# Fitting a nanobody to a ribosome hibernation promoting factor

How does a protein grip a surface that mixes exposed strand backbone, small hydrophobic side chains and charges of both signs? That is the problem posed by this site on a Planctomycetota ribosome hibernation promoting factor, where a sheet lies beside a lysine-rich helix. All structures and binding outcomes here are computed predictions, not measurements.

Target sequence: MEIIIHSRHLDATEAIKNYITKKASKLTKYSTKITKIQFTLKIEGVNNIVEAICSTAKATLVAETTNADMYAAIDLVMDKLEKQIIKQKEKLKQPRRSKKEEAAPEEEEE

Starting nanobody: QVQLQESGGGLVQPGGSLRLSCAASGTLASIKSLGWYRQAPGKERELVASINSDRVTDYAESVEGRFTISRDNVKNTLYLQMNSLKPEDTAMYYCRDYEDDSWGQGTQVTVSS

Predicted structure:
């Protein structure tokens, strides 16, 4: 699993990079198919913004969080990725019902 | 390279609804993940909602319960249904293809009484 960390308007410390790496590595507990996670750290005023793009061979999962504390923003984005991984696995575990009523979004009348 | 074009923006009163569309030049079904972003003047673009090829979604807390992202692979179109609109939702809205890191040109949403 490759972990890429980008930052804007800040220099990410080794402590922040190590924290991200440790938290991201725990996501393999929920999925072994992750090939890459790209993080982008941004600041807007007092807000710390963390975007995560999590790639597998067949799917991409995206989350973004904002918090006044960078470590809290990282925790929240990991929670969002974890929830999406679980939802992804649940969709794969129910193939006998997945074909029923996979309705395309309702078409708009012109 | 996928080209993206947004439409459906406009002026609406608080509490109103709009449906944004993002037309893709290629086959939408082959795109792993798509998202809607918004940018108010003087602010960074922020993720509003994302959807992947298996229709796993995520939403910003500020829009959860009010906005719905969906994709129509037959029409090659990404949608954002926006209900219960607030003045804080006023922004330029963009769609994004994460595989090519491609963006549309944007559609303006203005919520004002």
């Amino acid at each position: 699993m490759e972990i890429i960390i980008h930052s804007r308007h800040l220099d990410a410390t080794e402590a922040i990079k190590n924290y991200i790496t440790k938290k991201a590595s725990k996501l393999t507990k929920y999925s072994t198919k992750i090939t890459k996670i790209q993080f982008t750290l941004k600041i807007e005023g007092v807000n710390n913004i963390v975007e995560a793009i999590c790639s597998t061979a067949k799917a991409t999962l995206v989350a973004e969080t904002t918090n006044a504390d960078m470590y809290a923003a990282i925790d929240l984005v990991m929670d969002k990725l974890e929830k999406q991984i679980i939802k992804q696995k649940e969709k794969l575990k129910q193939p006998r019902r997945s074909k029923k009523e996979e309705a395309a979004p309702e078409e708009e009348e012109e | 390279q996928v080209q993206l074009q947004e439409s459906g923006g406009g002026l609406v009163q608080p509490g109103g609804s709009l449906r944004l569309s993002c037309a893709a030049s290629g086959t939408l079904a082959s795109i792993k993940s798509l998202g809607w972003y918004r940018q108010a003047p003087g602010k960074e673009r922020e993720l509003v909602a994302s959807i992947n090829s298996d229709r796993v979604t995520d939403y910003a807390e500020s829009v959860e319960g009010r906005f719905t992202i969906s994709r129509d692979n037959v029409k090659n179109t990404l949608y954002l249904q926006m209900n219960s609109l607030k003045p804080e939702d006023t922004a330029m809205y963009y769609c994004r293809d994460y595989e090519d890191d491609s963006w549309g040109q944007g559609t303006q949403v203005t919520v004002s009484s």

Residues are numbered sequentially along each chain, not by an antibody scheme. All mutations are in the nanobody. Each design is built on and compared with the reference, the best design so far, beginning with the starting nanobody.

## 1. S53G and Y59A

In CDR2, S53 grazes target K58, and the backbone of Y59 hydrogen-bonds to target K80. What happens when both side chains shrink?

The pair is predicted to impair binding severely, and no reliable complex emerges. Alanine keeps the backbone groups, so the cause may be a looser loop or lost support from the tyrosine ring.

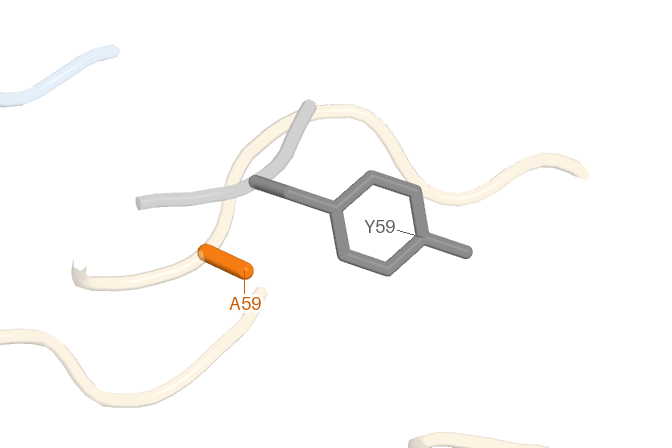
Y59A, with no target residue near enough to draw; close-ups show old side chains in gray, new ones in orange and the target in blue. Here and below, any dashes link polar atoms that lie close in one sampled model; the description keeps to bonds found in a majority of the models.

## 2. S50M and D54H

S50 lies against target V62 and hydrogen-bonds to its backbone, while D54 hydrogen-bonds to target Q88. Can methionine and histidine take over?

Together they are predicted to diminish binding sharply. The model cannot place the nanobody with confidence. Methionine lacks serine's hydroxyl, and histidine removes a negative charge near a basic helix; either could matter.

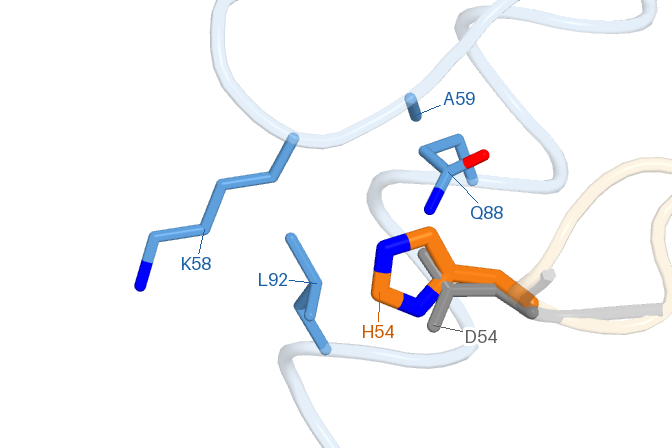
D54H overlaid on the reference pose, with target K58, A59, Q88 and L92.

## 3. S33Y and D58N

S33 in CDR1 rests on target T60. D58 in CDR2 lies against target K80 and Q84, forming a salt bridge with the lysine. How do a ring and a neutral amide fare?

This design is predicted to impair binding greatly and has no dependable docked structure. Asparagine cannot form the salt bridge, and tyrosine may crowd T60.

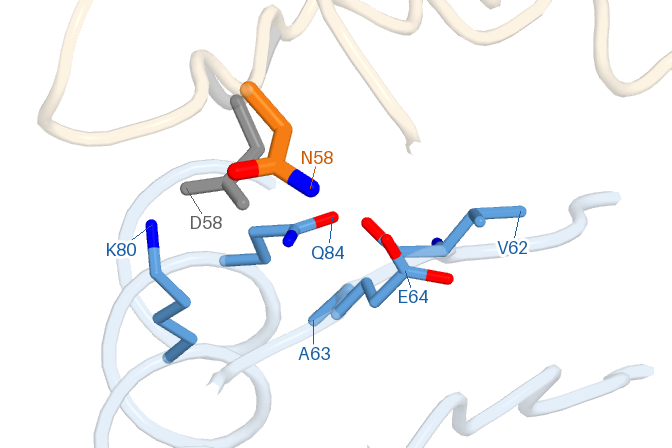
D58N overlaid on the reference pose, with target V62, A63, E64, K80 and Q84.

## 4. K32L and Y98F

K32 in CDR1 hydrogen-bonds to the backbone of target A57 and touches K58 and A59. Y98 in CDR3 covers target I53 and V62. What does making both less polar do?

The change is predicted to improve binding, and this design becomes the reference. L32 has no lasting contact, F98 stays on V62, and nanobody N52 loses its hydrogen bond to target Q88. These contacts do not explain the gain. Removing a positive charge near target K58, or a hydroxyl from a hydrophobic patch, might help.

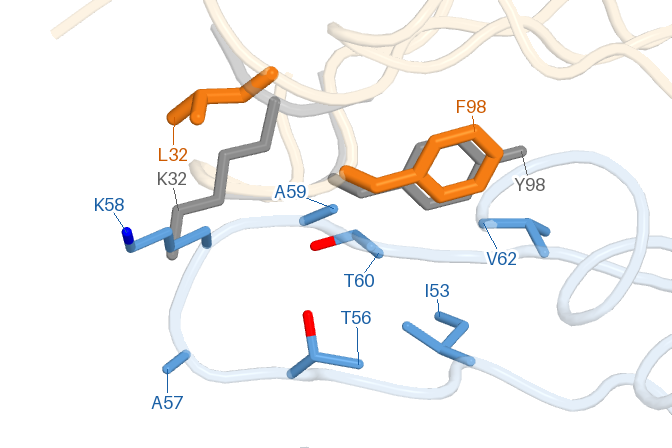
K32L and Y98F, with target I53, T56, A57, K58, A59, T60 and V62.

## 5. Y59I and R96P

Y59 bonds through its backbone to target K80 and touches E110 in the target's tail. R96 in CDR3 forms a salt bridge with target E51. What follows from isoleucine and proline?

They are predicted to diminish binding heavily, leaving the nanobody's position uncertain. Proline removes the charge that pairs with E51 and may distort the base of CDR3, though Y59I could also contribute.

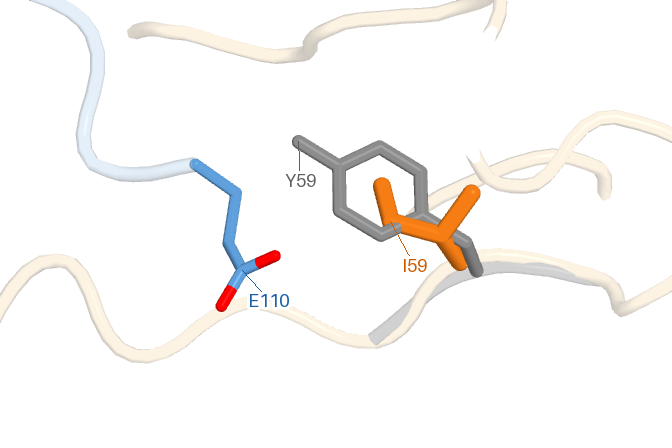
Y59I overlaid on the reference pose, with target E110.

## 6. S50F and D58M

S50 hydrogen-bonds to the backbone of target V62, and D58 pairs with target K80. Can hydrophobic contact replace these polar links?

The exchange is predicted to impair binding badly. The nanobody shifts, with F50 on target T60, L61 and V62, and M58 on A63. Nanobody V56 leaves target K87, Y59 loses its bond to K80, and nanobody E46 approaches the like-charged target E64. The new packing apparently cannot repay the lost polar links.

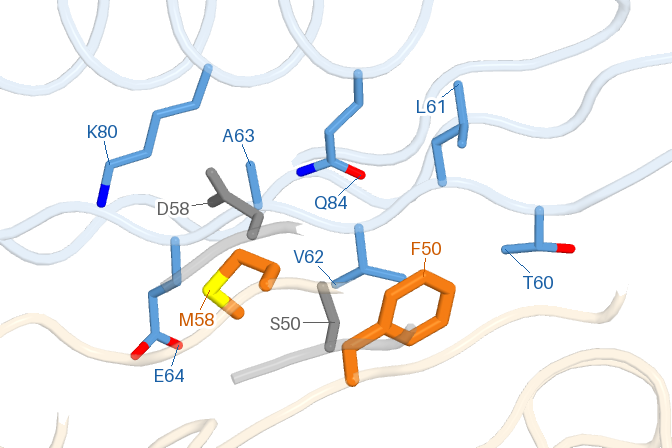
D58M and S50F, with target T60, L61, V62, A63, E64, K80 and Q84.

## 7. D54R and V56G

D54 hydrogen-bonds to target Q88, while V56 in CDR2 nestles among target Q84, K87, Q88 and K91. What if one reverses charge and the other loses its side chain?

Jointly, the mutations are predicted to diminish binding steeply, with no trustworthy placement. Arginine may be repelled by the helix's lysines, and glycine would leave valine's space empty.

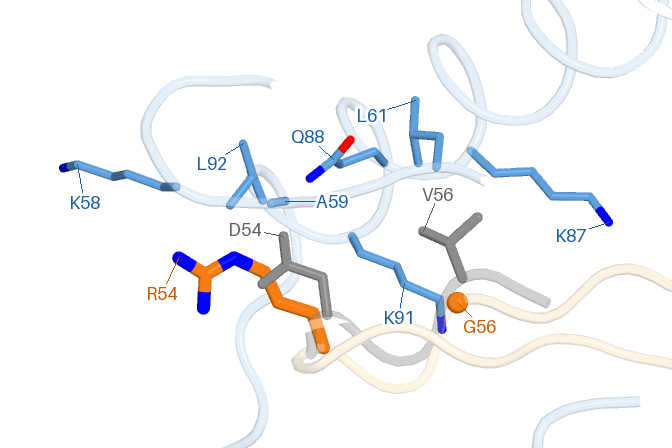
D54R and V56G overlaid on the reference pose, with target K58, A59, L61, K87, Q88, K91 and L92.

## 8. D58V and E99V

D58 holds its salt bridge to target K80, and E99 in CDR3 hydrogen-bonds to target T60. Will valine serve at both?

The double mutation is predicted to impair binding severely, and the model settles on no convincing complex. Valine's side chain can make neither interaction, which probably leaves both target partners unsatisfied.

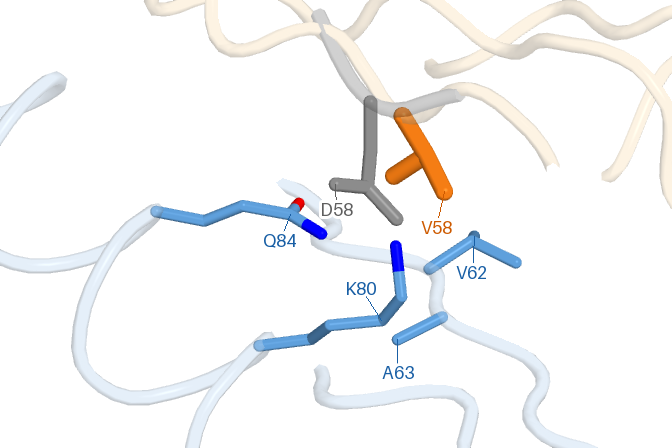
D58V overlaid on the reference pose, with target V62, A63, K80 and Q84.

## 9. S50N and D54E

S50 hydrogen-bonds to the backbone of target V62, and D54 to target Q88. What comes of slightly larger polar side chains?

This pair is predicted to boost binding and is carried into the reference. N50 keeps the backbone bond and also lies against V62, while E54 only brushes target A59, Q88, K91 and L92. Nanobody S33 gains a hydrogen bond to the backbone of target T60, and N52 regains its bond to Q88. The benefit may come from better seating of these neighbors.

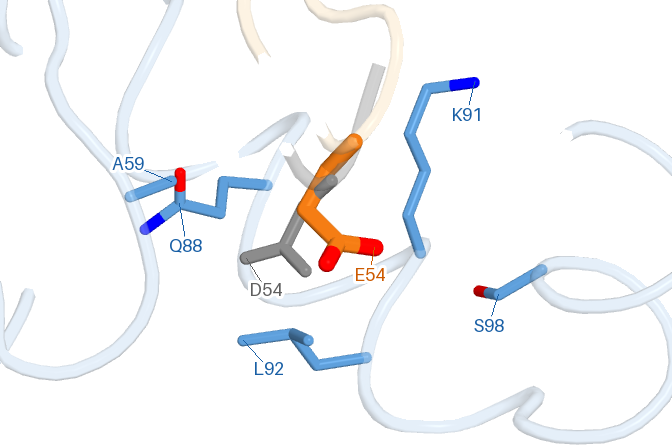
D54E, with target A59, Q88, K91, L92 and S98.

## 10. R55I and V56L

R55 in CDR2 skims target K91, A104 and P105, and V56 sits among target Q84, K87, Q88 and K91. How do isoleucine and leucine fit?

They are predicted to diminish binding greatly. The backbone of I55 hydrogen-bonds to K91, but L56 retains only Q84 and K87, and nanobody N52 loses its bond to Q88. The longer leucine may hold the loop away from the helix.

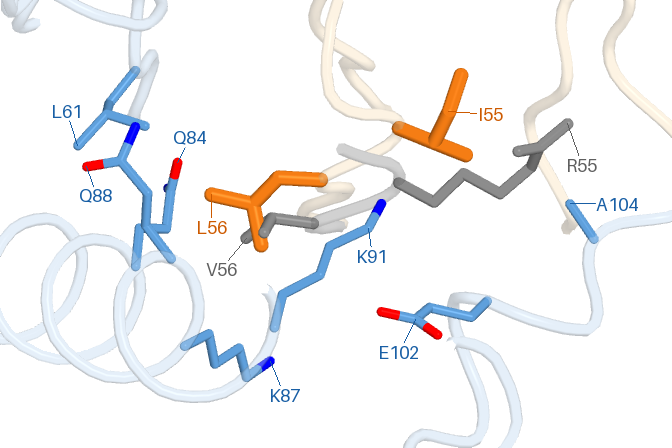
V56L and R55I, with target L61, Q84, K87, Q88, K91, E102 and A104.

## 11. N50S and F98Y

N50 bonds to the backbone of target V62, and F98 here covers target I53 and V62. What does restoring the starting residues do?

The reversal is predicted to impair binding, so the reference stands. Both positions keep their contacts, but nanobody S33 and E99 lose their hydrogen bonds to target T60. At least one of N50 and F98 therefore seems useful, perhaps by positioning nearby residues.

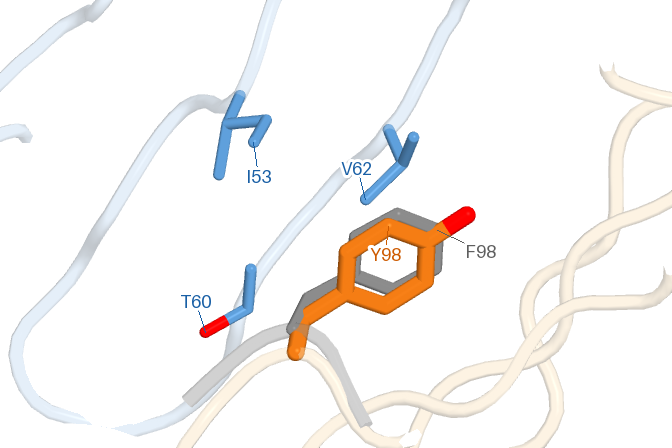
F98Y, with target I53, T60 and V62.

## 12. S53K and D100N

S53 lightly touches target K58 and A59, while D100 in CDR3 has no persistent contact. What is the effect of lysine and asparagine?

These mutations are predicted to improve binding, giving a new reference. K53 hydrogen-bonds to the backbone of target K58, and N100 still has no regular partner. The added bond is a plausible cause, although an indirect effect of D100N cannot be excluded.

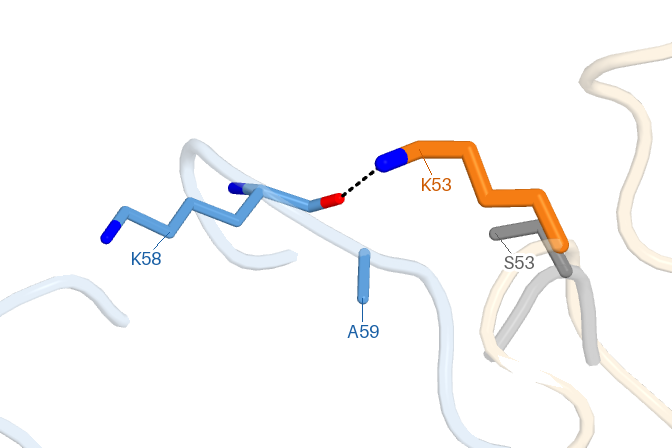
S53K, with target K58 and A59.

## 13. V56L and D58E

V56 contacts target L61, Q84, K87, Q88 and K91, and D58 pairs with target K80. What if each grows by one carbon?

The design is predicted to diminish binding sharply. L56 loses L61 and K91, and E58 forms its salt bridge with K87 instead. Nanobody N50 slips off target V62, while K53 and Y59 lose their bonds to target K58 and K80. Length seems to matter even when chemistry is conserved.

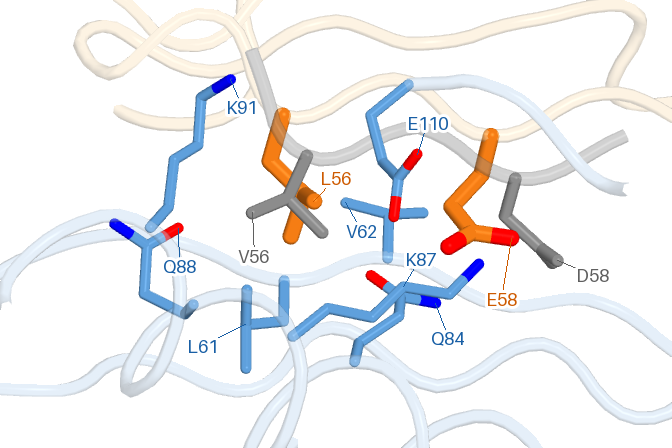
V56L and D58E, with target L61, V62, Q84, K87, Q88, K91 and E110.

## 14. N52F and R55Y

N52 in CDR2 hydrogen-bonds to both the backbone of target T60 and target Q88, while R55 grazes target K91. Is there a place for aromatic rings?

The rings are predicted to impair binding heavily, and docking becomes unreliable. Phenylalanine cannot reproduce asparagine's bridge between sheet and helix, which is the likelier cause.

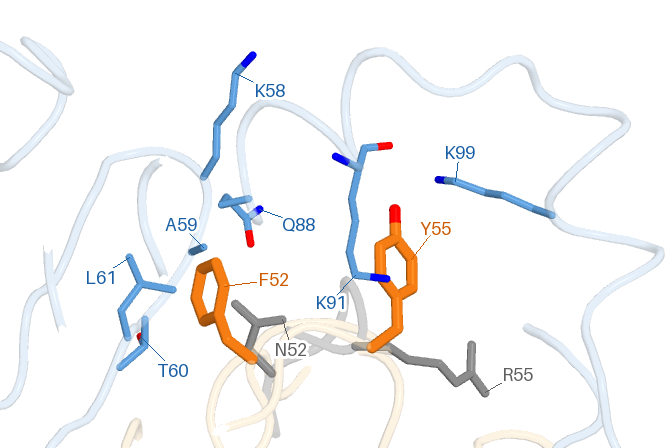
N52F and R55Y overlaid on the reference pose, with target K58, A59, T60, L61, Q88, K91 and K99.

## 15. R55F and D58G

R55 has only slight contact with target K91, and D58 engages target K80 and Q84. How do phenylalanine and glycine compare?

This combination is predicted to diminish binding greatly. The nanobody moves: F55 meets target E101, N52 touches target A59, and G58 merely skims Q84. Losing the K80 salt bridge may be what lets it slide.

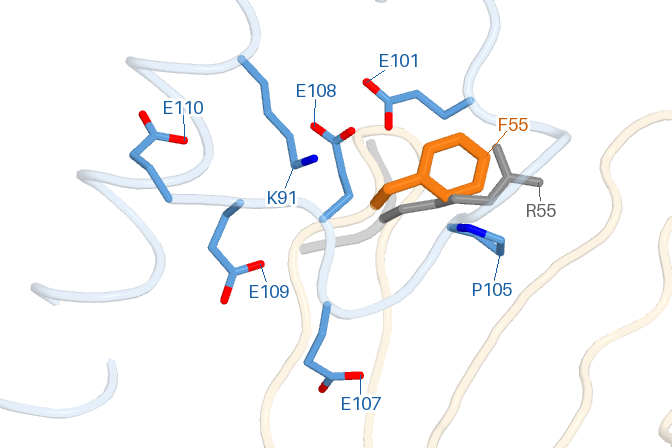
R55F, with target K91, E101, P105 and E107 to E110.

## 16. D58N and F98V

D58 pairs with target K80, and F98 rests on target V62. What happens with an amide and a smaller hydrophobic group?

The two are predicted to impair binding severely, with no credible bound arrangement. As in design 3, asparagine gives up the charge, and valine may also be too short to cover V62.

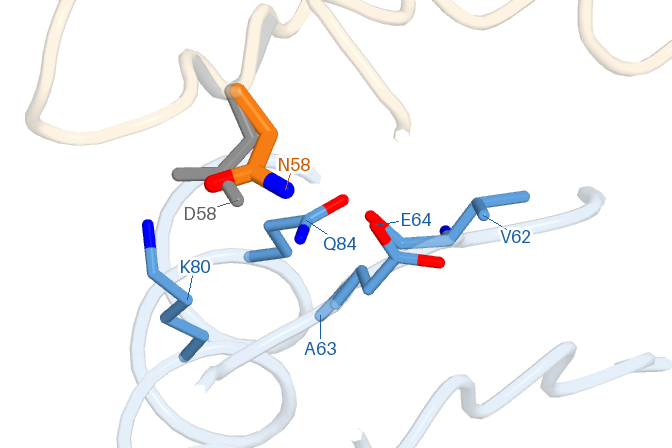
D58N overlaid on the reference pose, with target V62, A63, E64, K80 and Q84.

## 17. E54Q and R96W

E54 lies against target Q88 and L92, and R96 pairs with target E51. Can neutral residues stand in?

Their introduction is predicted to diminish binding steeply, and the binding mode is unresolved. Tryptophan adds bulk and forfeits the salt bridge, while glutamine may weaken attraction to the basic helix.

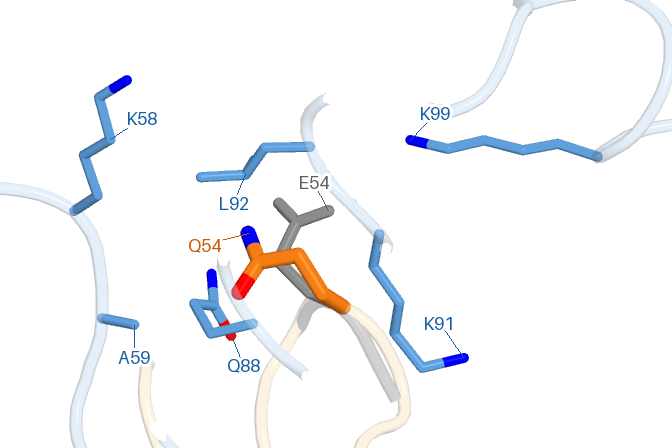
E54Q overlaid on the reference pose, with target K58, A59, Q88, K91, L92 and K99.

## 18. S33N and D58Y

S33 touches target T60, and D58 lies against target K80 and Q84. How are larger, uncharged polar residues received?

They are predicted to impair binding badly, leaving no well-defined complex. Tyrosine cannot offset the charge of K80, and asparagine may fit poorly beside T60.

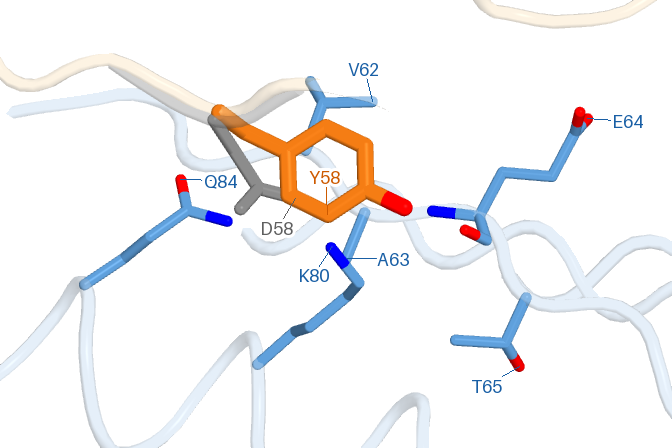
D58Y overlaid on the reference pose, with target V62, A63, E64, T65, K80 and Q84.

## 19. R55N and V56H

R55 brushes target K91, and V56 fits between target L61 and the helix. What do asparagine and histidine make of this spot?

The pair is predicted to diminish binding sharply. N55 has no stable contact, and H56 touches only target K87 and Q88. Nanobody N52 loses its bonds to target T60 and Q88, and E54 leaves Q88. The larger ring probably displaces the loop.

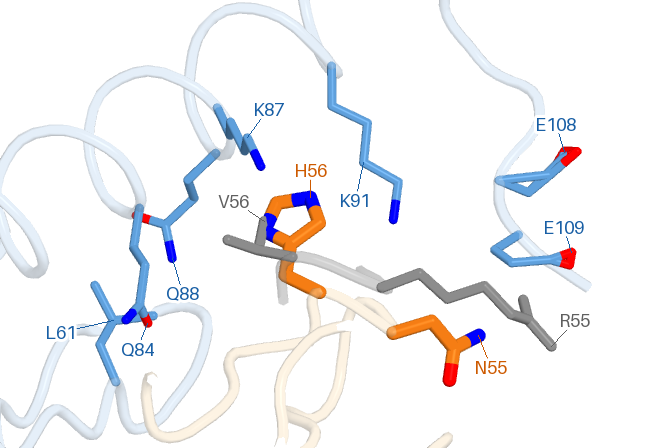
V56H and R55N, with target L61, Q84, K87, Q88, K91, E108 and E109.

## What this target wants

Design 12 is the best overall, carrying K32L, S50N, S53K, D54E, Y98F and D100N. It has a confidently modelled interface and is predicted to improve binding greatly over the start.

Final nanobody: QVQLQESGGGLVQPGGSLRLSCAASGTLASILSLGWYRQAPGKERELVANINKERVTDYAESVEGRFTISRDNVKNTLYLQMNSLKPEDTAMYYCRDFENDSWGQGTQVTVSS

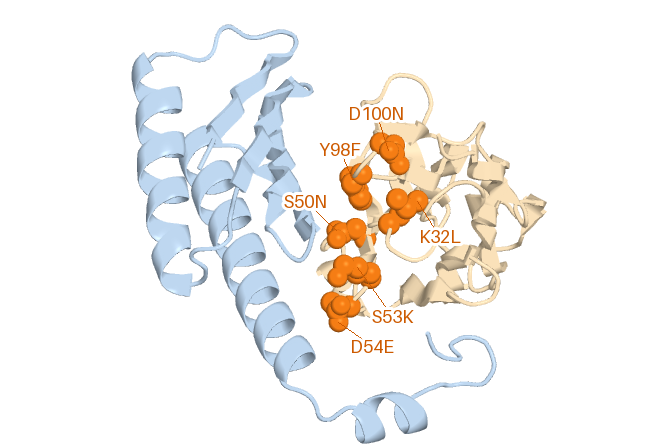
The final complex, with the target pale blue, the nanobody pale orange and side chains that differ from the start as orange spheres.

Because mutations came in pairs, preferences at single positions remain inferences. Against the target's helix, the predictions favor compact V56, short acidic D58 reaching target K80, and an acid at 54. Along the target's backbone, they favor hydrogen-bonding side chains: N50 to V62, N52 to T60 and K53 to K58, with N52 also bridging to Q88. Over the sheet, they favor R96 paired with target E51, aromatic F98 on V62, and small S33 and acidic E99 beside T60.

The framework, never varied here, also contributes. Nanobody Y37 bonds to target E51, nanobody E44 pairs with target R8, and nanobody L47 lies on target A63 and E64.

The predictions argue against resizing V56, replacing D58 even with glutamate, removing the charge of R96, or putting bulky hydrophobic residues at 50 and 52. Designs that changed R55 or Y59 also fared poorly, for less clear reasons. The predictions favor keeping the close-fitting core and making modest adjustments around it.